Researcher: How can a nanobody grip a helix that mixes greasy side chains with acidic and basic ones? The target is a dodecin domain-containing protein from an Acidimicrobiia bacterium.

Target sequence: MNAVTKTVRLSGGSERSIEDAISTVLARAATSIEDIASFEIVRVGGEVSPSGVPSSYDVTLDITFNVRENP

Starting nanobody, numbered sequentially: QVQLQESGGGLVQAGGSLRLSCAASGRLSGGVILGWYRQAPGKERELVATILRDGLTKYADSVRGRFTIARDNAKNTVYLQMNSLNPEDTAVYYCNARQWSFARGRFVDYWGQGTQVTVSS

Co-folded model of the target and the binder:
């Protein structure tokens, strides 16, 4: 299928894991975007607690979806 | 890997109310989208409502203001409160869990068996 696509850049985070941060951003995007085809990680980061343990993770994703042809 | 079990369907008169429940078990992602879909005879399955873990909701236009979706994260249970029912709401209602699968590189859907809601005039 040679559909036209659009890409949006979204950020979000998680206190649990990078995978959870990605999943959370994708779930939020899916509330308004019907046909998400793929994502790419633009950036992964996080905070580290005073004890030296990662305390949060944040991601920035480029999310690509197919554009519907019908008005 | 995710199992869903609906309850609460039945026969109700127009103008009445009904509450559906769905217990979810298995490996639920923090990004899981829980929701309800319905399918009337001869029609395609359609979205009714969804809810995210943080409480963000979305409703189909045809049910906005009449139906309320809620979830109990501790029990992994999602509810659909249906008020002001009319015969057009007659359908099989399906509980749904939708989440991103890293192994498959796509969203995957898990479905319950469905519960019949019949609204009589």
């Amino acid at each position: 299928m040679n559909a036209v696509t659009k890409t949006v850049r979204l950020s979000g985070g998680s206190e649990r894991s990078i995978e959870d941060a990605i999943s959370t951003v994708l779930a939020r995007a899916a509330t308004s975007i019907e046909d998400i085809a793929s994502f790419e990680i633009v950036r992964v980061g996080g905070e580290v607690s005073p004890s030296g343990v990662p305390s949060s993770y944040d991601v920035t994703l480029d999310i690509t979806f197919n554009v519907r042809e019908n008005p | 890997q995710v199992q869903l079990q609906e309850s609460g369907g039945g026969l109700v008169q127009a103008g009445g109310s009904l509450r559906l429940s769905c217990a979810a078990s298995g490996r639920l992602s923090g990004g899981v989208i829980l929701g309800w879909y319905r399918q009337a005879p001869g029609k395609e399955r359609e979205l009714v409502a969804t809810i995210l873990r943080d409480g963000l909701t979305k409703y189909a236009d045809s049910v906005r203001g009449r139906f309320t979706i809620a979830r109990d994260n501790a029990k992994n249970t999602v509810y659909l409160q249906m008020n002001s029912l009319n015969p057009e709401d007659t359908a099989v209602y399906y509980c749904n869990a939708r989440q991103w699968s890293f192994a498959r590189g796509r969203f995957v859907d898990y479905w319950g068996q469905g519960t019949q809601v019949t609204v009589s005039s």

Modeller: Every structure and change in binding here is a prediction, not a measurement. The target's helix carries acidic E19 and D20, nonpolar I22, L26, A27 and A30, and basic R28, with R16 in a neighbouring loop. Each substitution is made in the binder and compared with the current lead, initially the starting design.

Researcher: If D54E is made in CDR2, does binding suffer?

Modeller: No, it is predicted to hold steady. D54 forms a salt bridge with the target's R28, while the longer glutamate only grazes it, suggesting that the bridge contributes little. D54 stays.

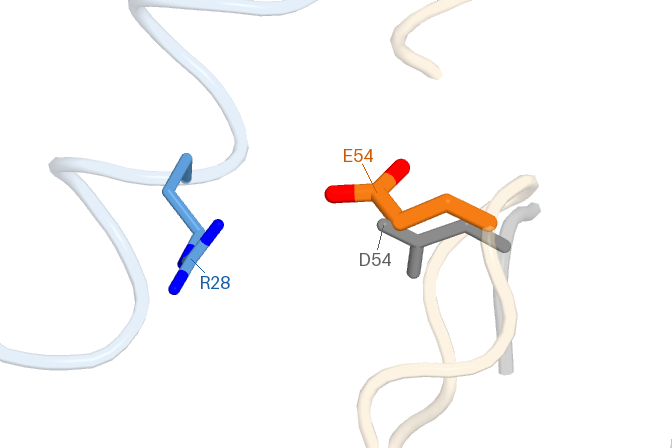
D54E beside R28, with the old side chain gray, the new one orange and target residues blue. Each close-up shows one of several predicted models, with close polar atoms joined by dashes; a bond that most other predictions lack is treated as absent in the text.

Researcher: After I33T in CDR1, how well does it bind?

Modeller: Probably less well. I33 rests against the target's A27, and with threonine no reliable pose emerges. A smaller, polar side chain presumably covers that methyl group poorly.

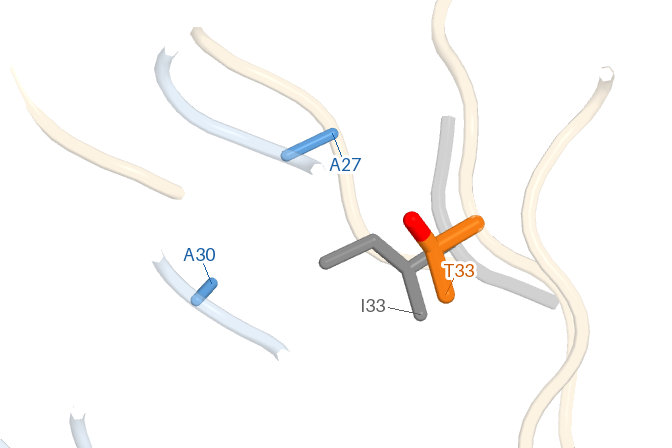
I33T, overlaid on the earlier pose, near target A27 and A30.

Researcher: Can S29Y in CDR1 be regarded as beneficial?

Modeller: Yes, binding is predicted to improve. Serine just brushes the target's D20 and S23, whereas tyrosine lies against E19 and S23, probably filling spare space. The binder's G31 gains a backbone hydrogen bond to S23, though its K58 loses one to the backbone of target T31. This variant becomes the current lead.

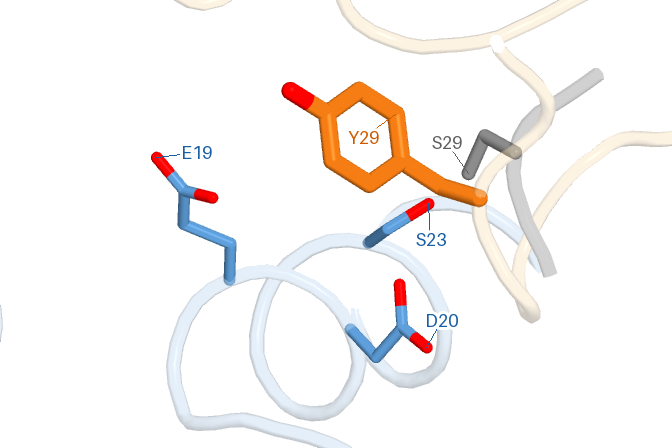
S29Y with target E19, D20 and S23.

Researcher: Is G30D, next door, bad news for binding?

Modeller: No, the prediction is good news. Aspartate keeps glycine's backbone hydrogen bond to the target's D20 and adds a salt bridge with R16, a hydrogen bond to S14 and contact with R16 and D20. The binder's L28 also gains a backbone hydrogen bond to R16. These gains apparently outweigh having an acid near D20. The current lead now carries S29Y and G30D.

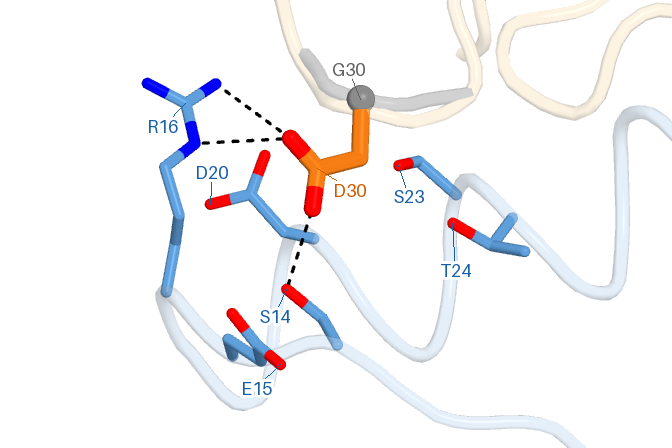
G30D with target S14, R16 and D20.

Researcher: Is G31K tolerated without loss of affinity?

Modeller: No, predicted affinity drops sharply. G31 brings the CDR1 backbone close enough to hydrogen-bond with the target's S23, and the lysine variant has no dependable pose. There may be no room for a long side chain.

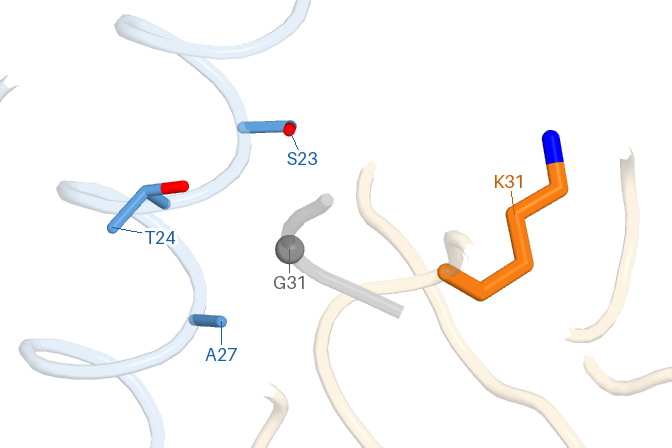
G31K, overlaid on the earlier pose, near target S23, T24 and A27.

Researcher: If Y29S restores the serine, does binding suffer?

Modeller: Yes, it is expected to. Tyrosine's snug fit against the target's E19, D20 and S23 gives way to glancing contacts, and the binder's G31 loses its hydrogen bond. The ring evidently still matters with D30 present.

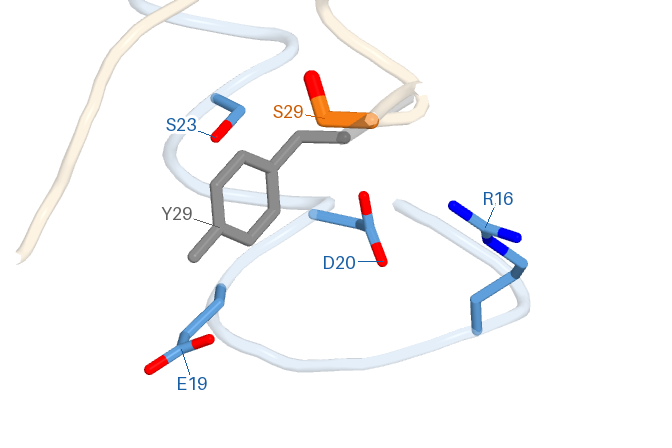
Y29S with target R16, E19, D20 and S23.

Researcher: How well does it bind after I33L?

Modeller: Probably less well. Leucine is equally greasy but makes no lasting contact where isoleucine meets the target's A27. Since threonine also falls short, the position seems to need both isoleucine's shape and its nonpolar character.

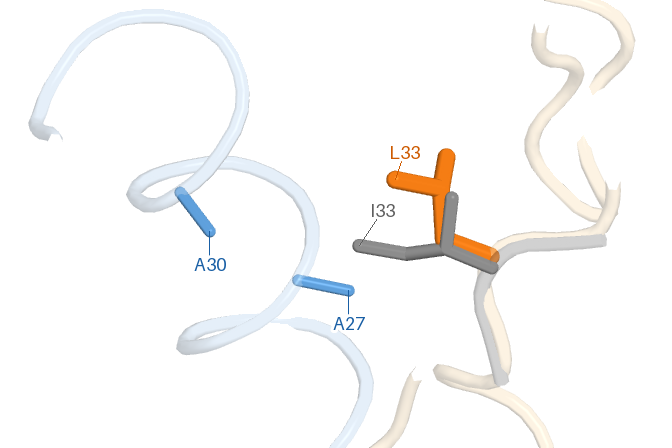
I33L near target A27 and A30.

Researcher: Does D30T count as beneficial?

Modeller: No, it is predicted to be very detrimental. Threonine hydrogen-bonds to the target's D20 but gives up the R16 salt bridge and the S14 bond. The binder's L28 also loses its bond to R16, and Y29 trades packing against E19 for a hydrogen bond. Aspartate probably anchors this stretch of loop.

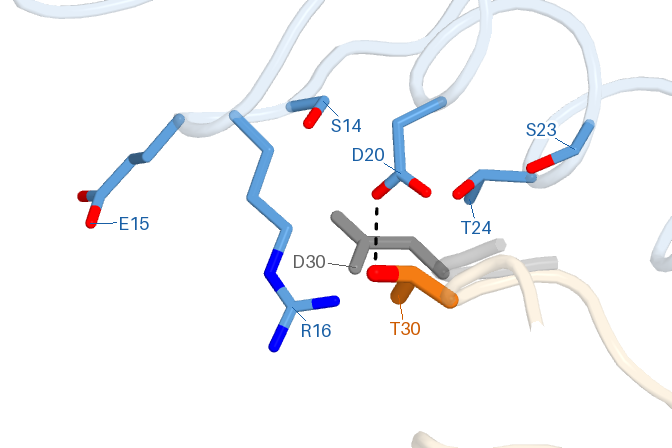
D30T with target S14, R16 and D20.

Researcher: Is F102E in CDR3 bad news?

Modeller: Yes, very bad news for predicted binding. Phenylalanine nestles against the target's E19 and I22, while glutamate merely skims E19 and F39. The likely costs are lost nonpolar contact and repulsion from E19.

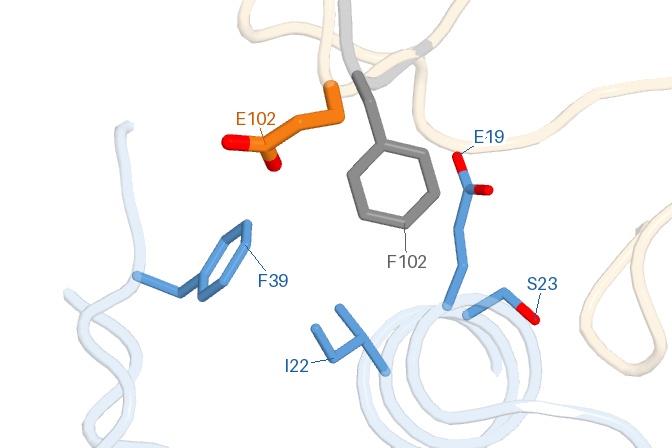
F102E with target E19, I22 and F39.

Researcher: Is D30S tolerated?

Modeller: No, affinity is predicted to fall. Like threonine, serine bonds to the target's D20 and forfeits aspartate's links to R16 and S14. The binder's L28 keeps its bond to R16 this time, which may explain the milder loss.

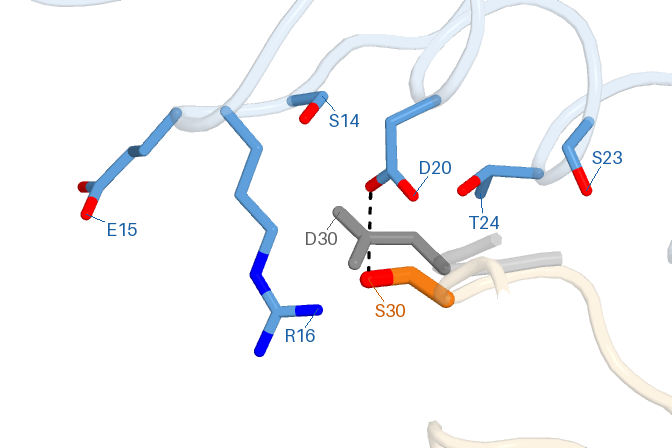
D30S with target S14, R16 and D20.

Researcher: If Y29R is made, does binding suffer?

Modeller: No, it should hold steady in the model. Arginine keeps the contact with the target's S23 and forms a salt bridge with D20, perhaps making up for the lost ring. With no clear gain, the current lead keeps Y29.

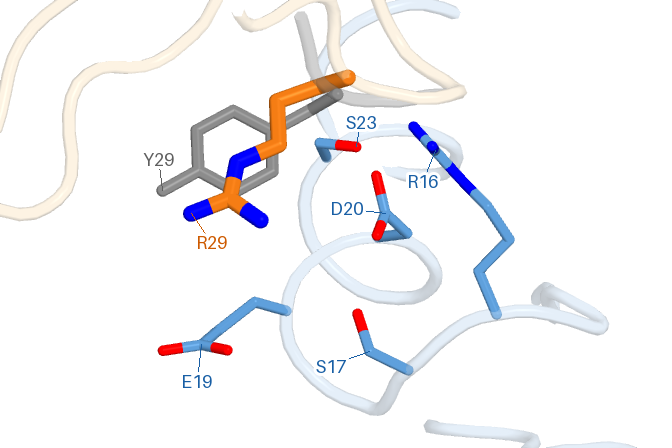
Y29R with target E19, D20 and S23.

Researcher: After Y29N, how well does it bind?

Modeller: Probably less well. Asparagine touches and hydrogen-bonds to the target's S23, but lacks tyrosine's contacts with E19 and D20, and the binder's G31 loses its bond to S23. The amide seems too short to cover the patch.

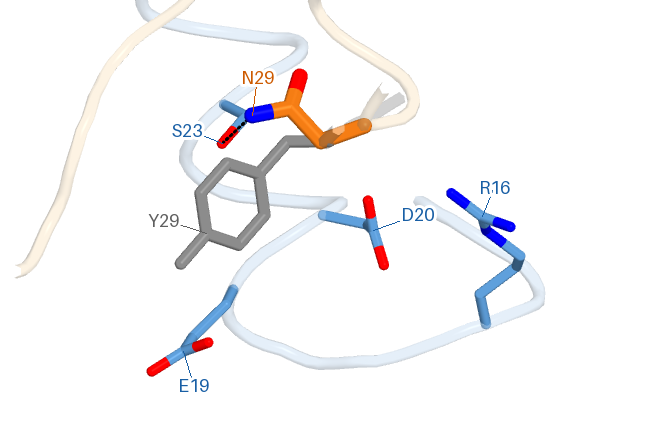
Y29N with target E19, D20 and S23.

Researcher: Can Y29K be considered beneficial?

Modeller: No, the predicted harm is large. Lysine still meets the target's S23 and forms a salt bridge, though with E19 rather than D20. The contacts don't explain so wide a gap from arginine, but positive charge alone appears insufficient.

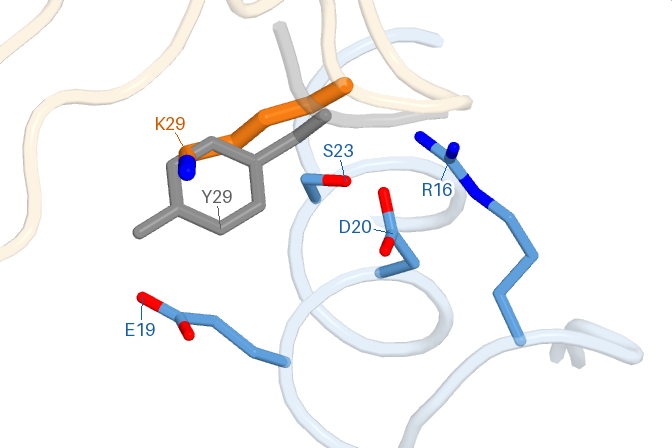
Y29K with target E19, D20 and S23.

Researcher: Is L28E in CDR1 bad news?

Modeller: Yes, predicted binding is far weaker. L28 hydrogen-bonds to the target's R16 through its backbone, while glutamate has no stable contact. The binder's Y29 also comes away from E19 and S23, despite a new salt bridge from its R53 to D20. Leucine may help hold the loop in shape.

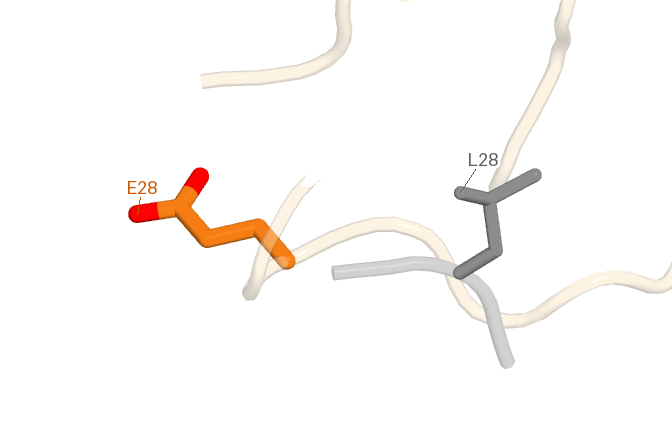
L28E, with the earlier binder overlaid on the new pose and no target residue near enough to draw.

Researcher: Is F107D in CDR3 tolerated?

Modeller: No, much of the predicted affinity is lost. F107 covers the target's L26, A30 and I36, and aspartate leaves no trustworthy pose. Burying a charge against this greasy patch would probably be costly.

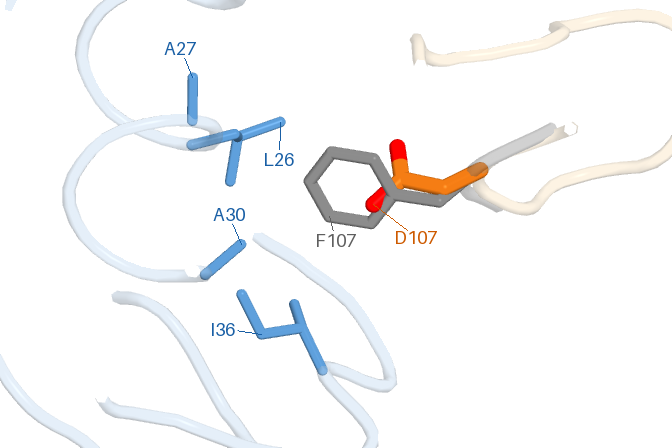
F107D, overlaid on the earlier pose, near target L26, A30 and I36.

Researcher: If L52D is made in CDR2, does binding suffer?

Modeller: Yes, severely, according to the prediction. Leucine fits against the target's A27, R28 and T31, whereas aspartate hardly reaches R28 and forms no salt bridge. The position appears to need nonpolar bulk, even beside an arginine.

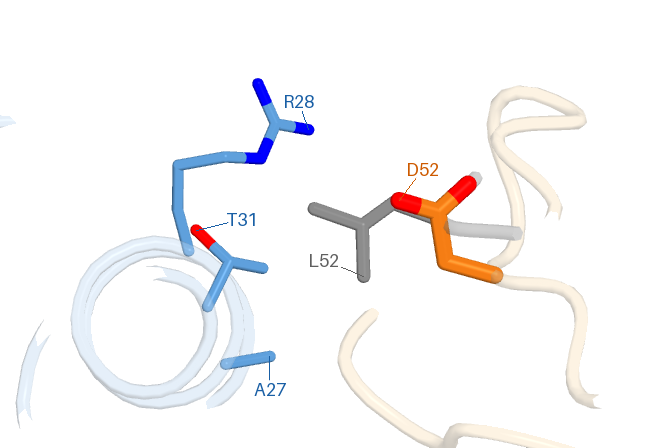
L52D with target A27, R28 and T31.

Researcher: How well does it bind after L28N?

Modeller: Probably far less well. The pose moves, the backbone bond to the target's R16 disappears, and the binder's Y29 again leaves E19 and S23. Asparagine is neutral, so the loss of leucine, more than added charge, is the likely problem in both position 28 variants.

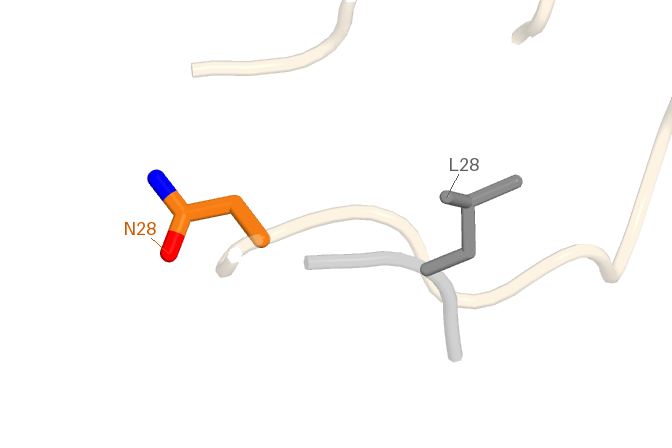
L28N, with the earlier binder overlaid on the new pose and no target residue near enough to draw.

Researcher: Is Y29A beneficial?

Modeller: No, it is predicted to be detrimental. Alanine makes only faint contact with the target's R16, D20 and S23. As with serine, a small side chain presumably leaves tyrosine's patch uncovered.

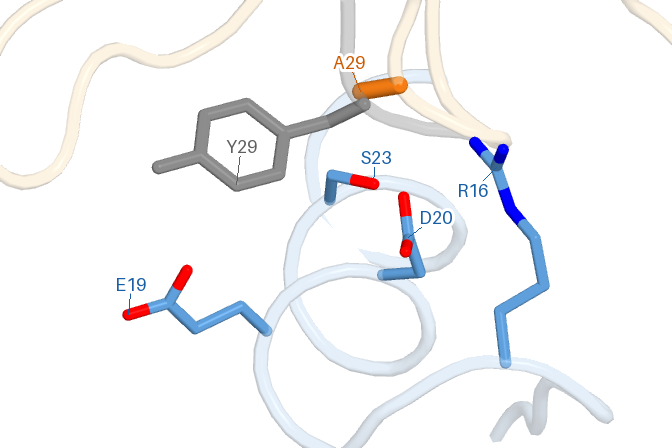
Y29A with target R16, E19, D20 and S23.

Researcher: Which design is best overall?

Modeller: The one carrying S29Y and G30D, with a confidently modelled interface and far better predicted binding than the start.

Final sequence: QVQLQESGGGLVQAGGSLRLSCAASGRLYDGVILGWYRQAPGKERELVATILRDGLTKYADSVRGRFTIARDNAKNTVYLQMNSLNPEDTAVYYCNARQWSFARGRFVDYWGQGTQVTVSS

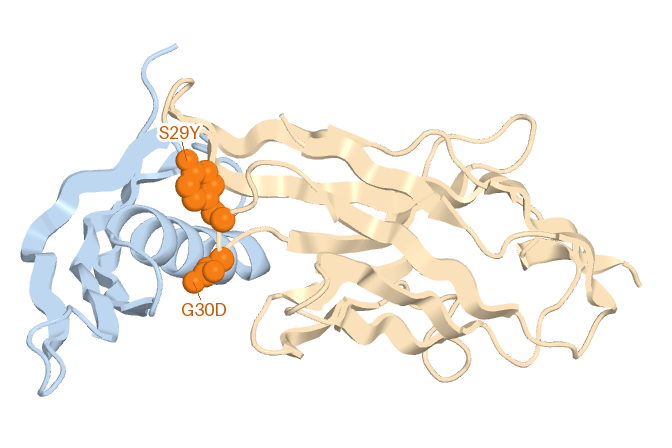
The final complex, with the target pale blue, the binder pale orange and the side chains changed from the start as orange spheres.

Researcher: What does this target want from a binder?

Modeller: In CDR1, the predictions favor leucine at 28, tyrosine or arginine at 29 against the target's D20 and S23, and aspartate at 30 to engage R16 and S14. They favor keeping glycine at 31, and isoleucine at 33 against A27.

Elsewhere they favor nonpolar bulk: the binder's L52 against A27, R28 and T31, F102 against E19 and I22, and F107 over L26, A30 and I36. Its W100 also covers L26, I36 and F39, but is untested. Position 54 accepts either acid.

They argue against acids at 52, 102 and 107, polar replacements at 28, small residues or lysine at 29, serine or threonine at 30, lysine at 31, and threonine or leucine at 33.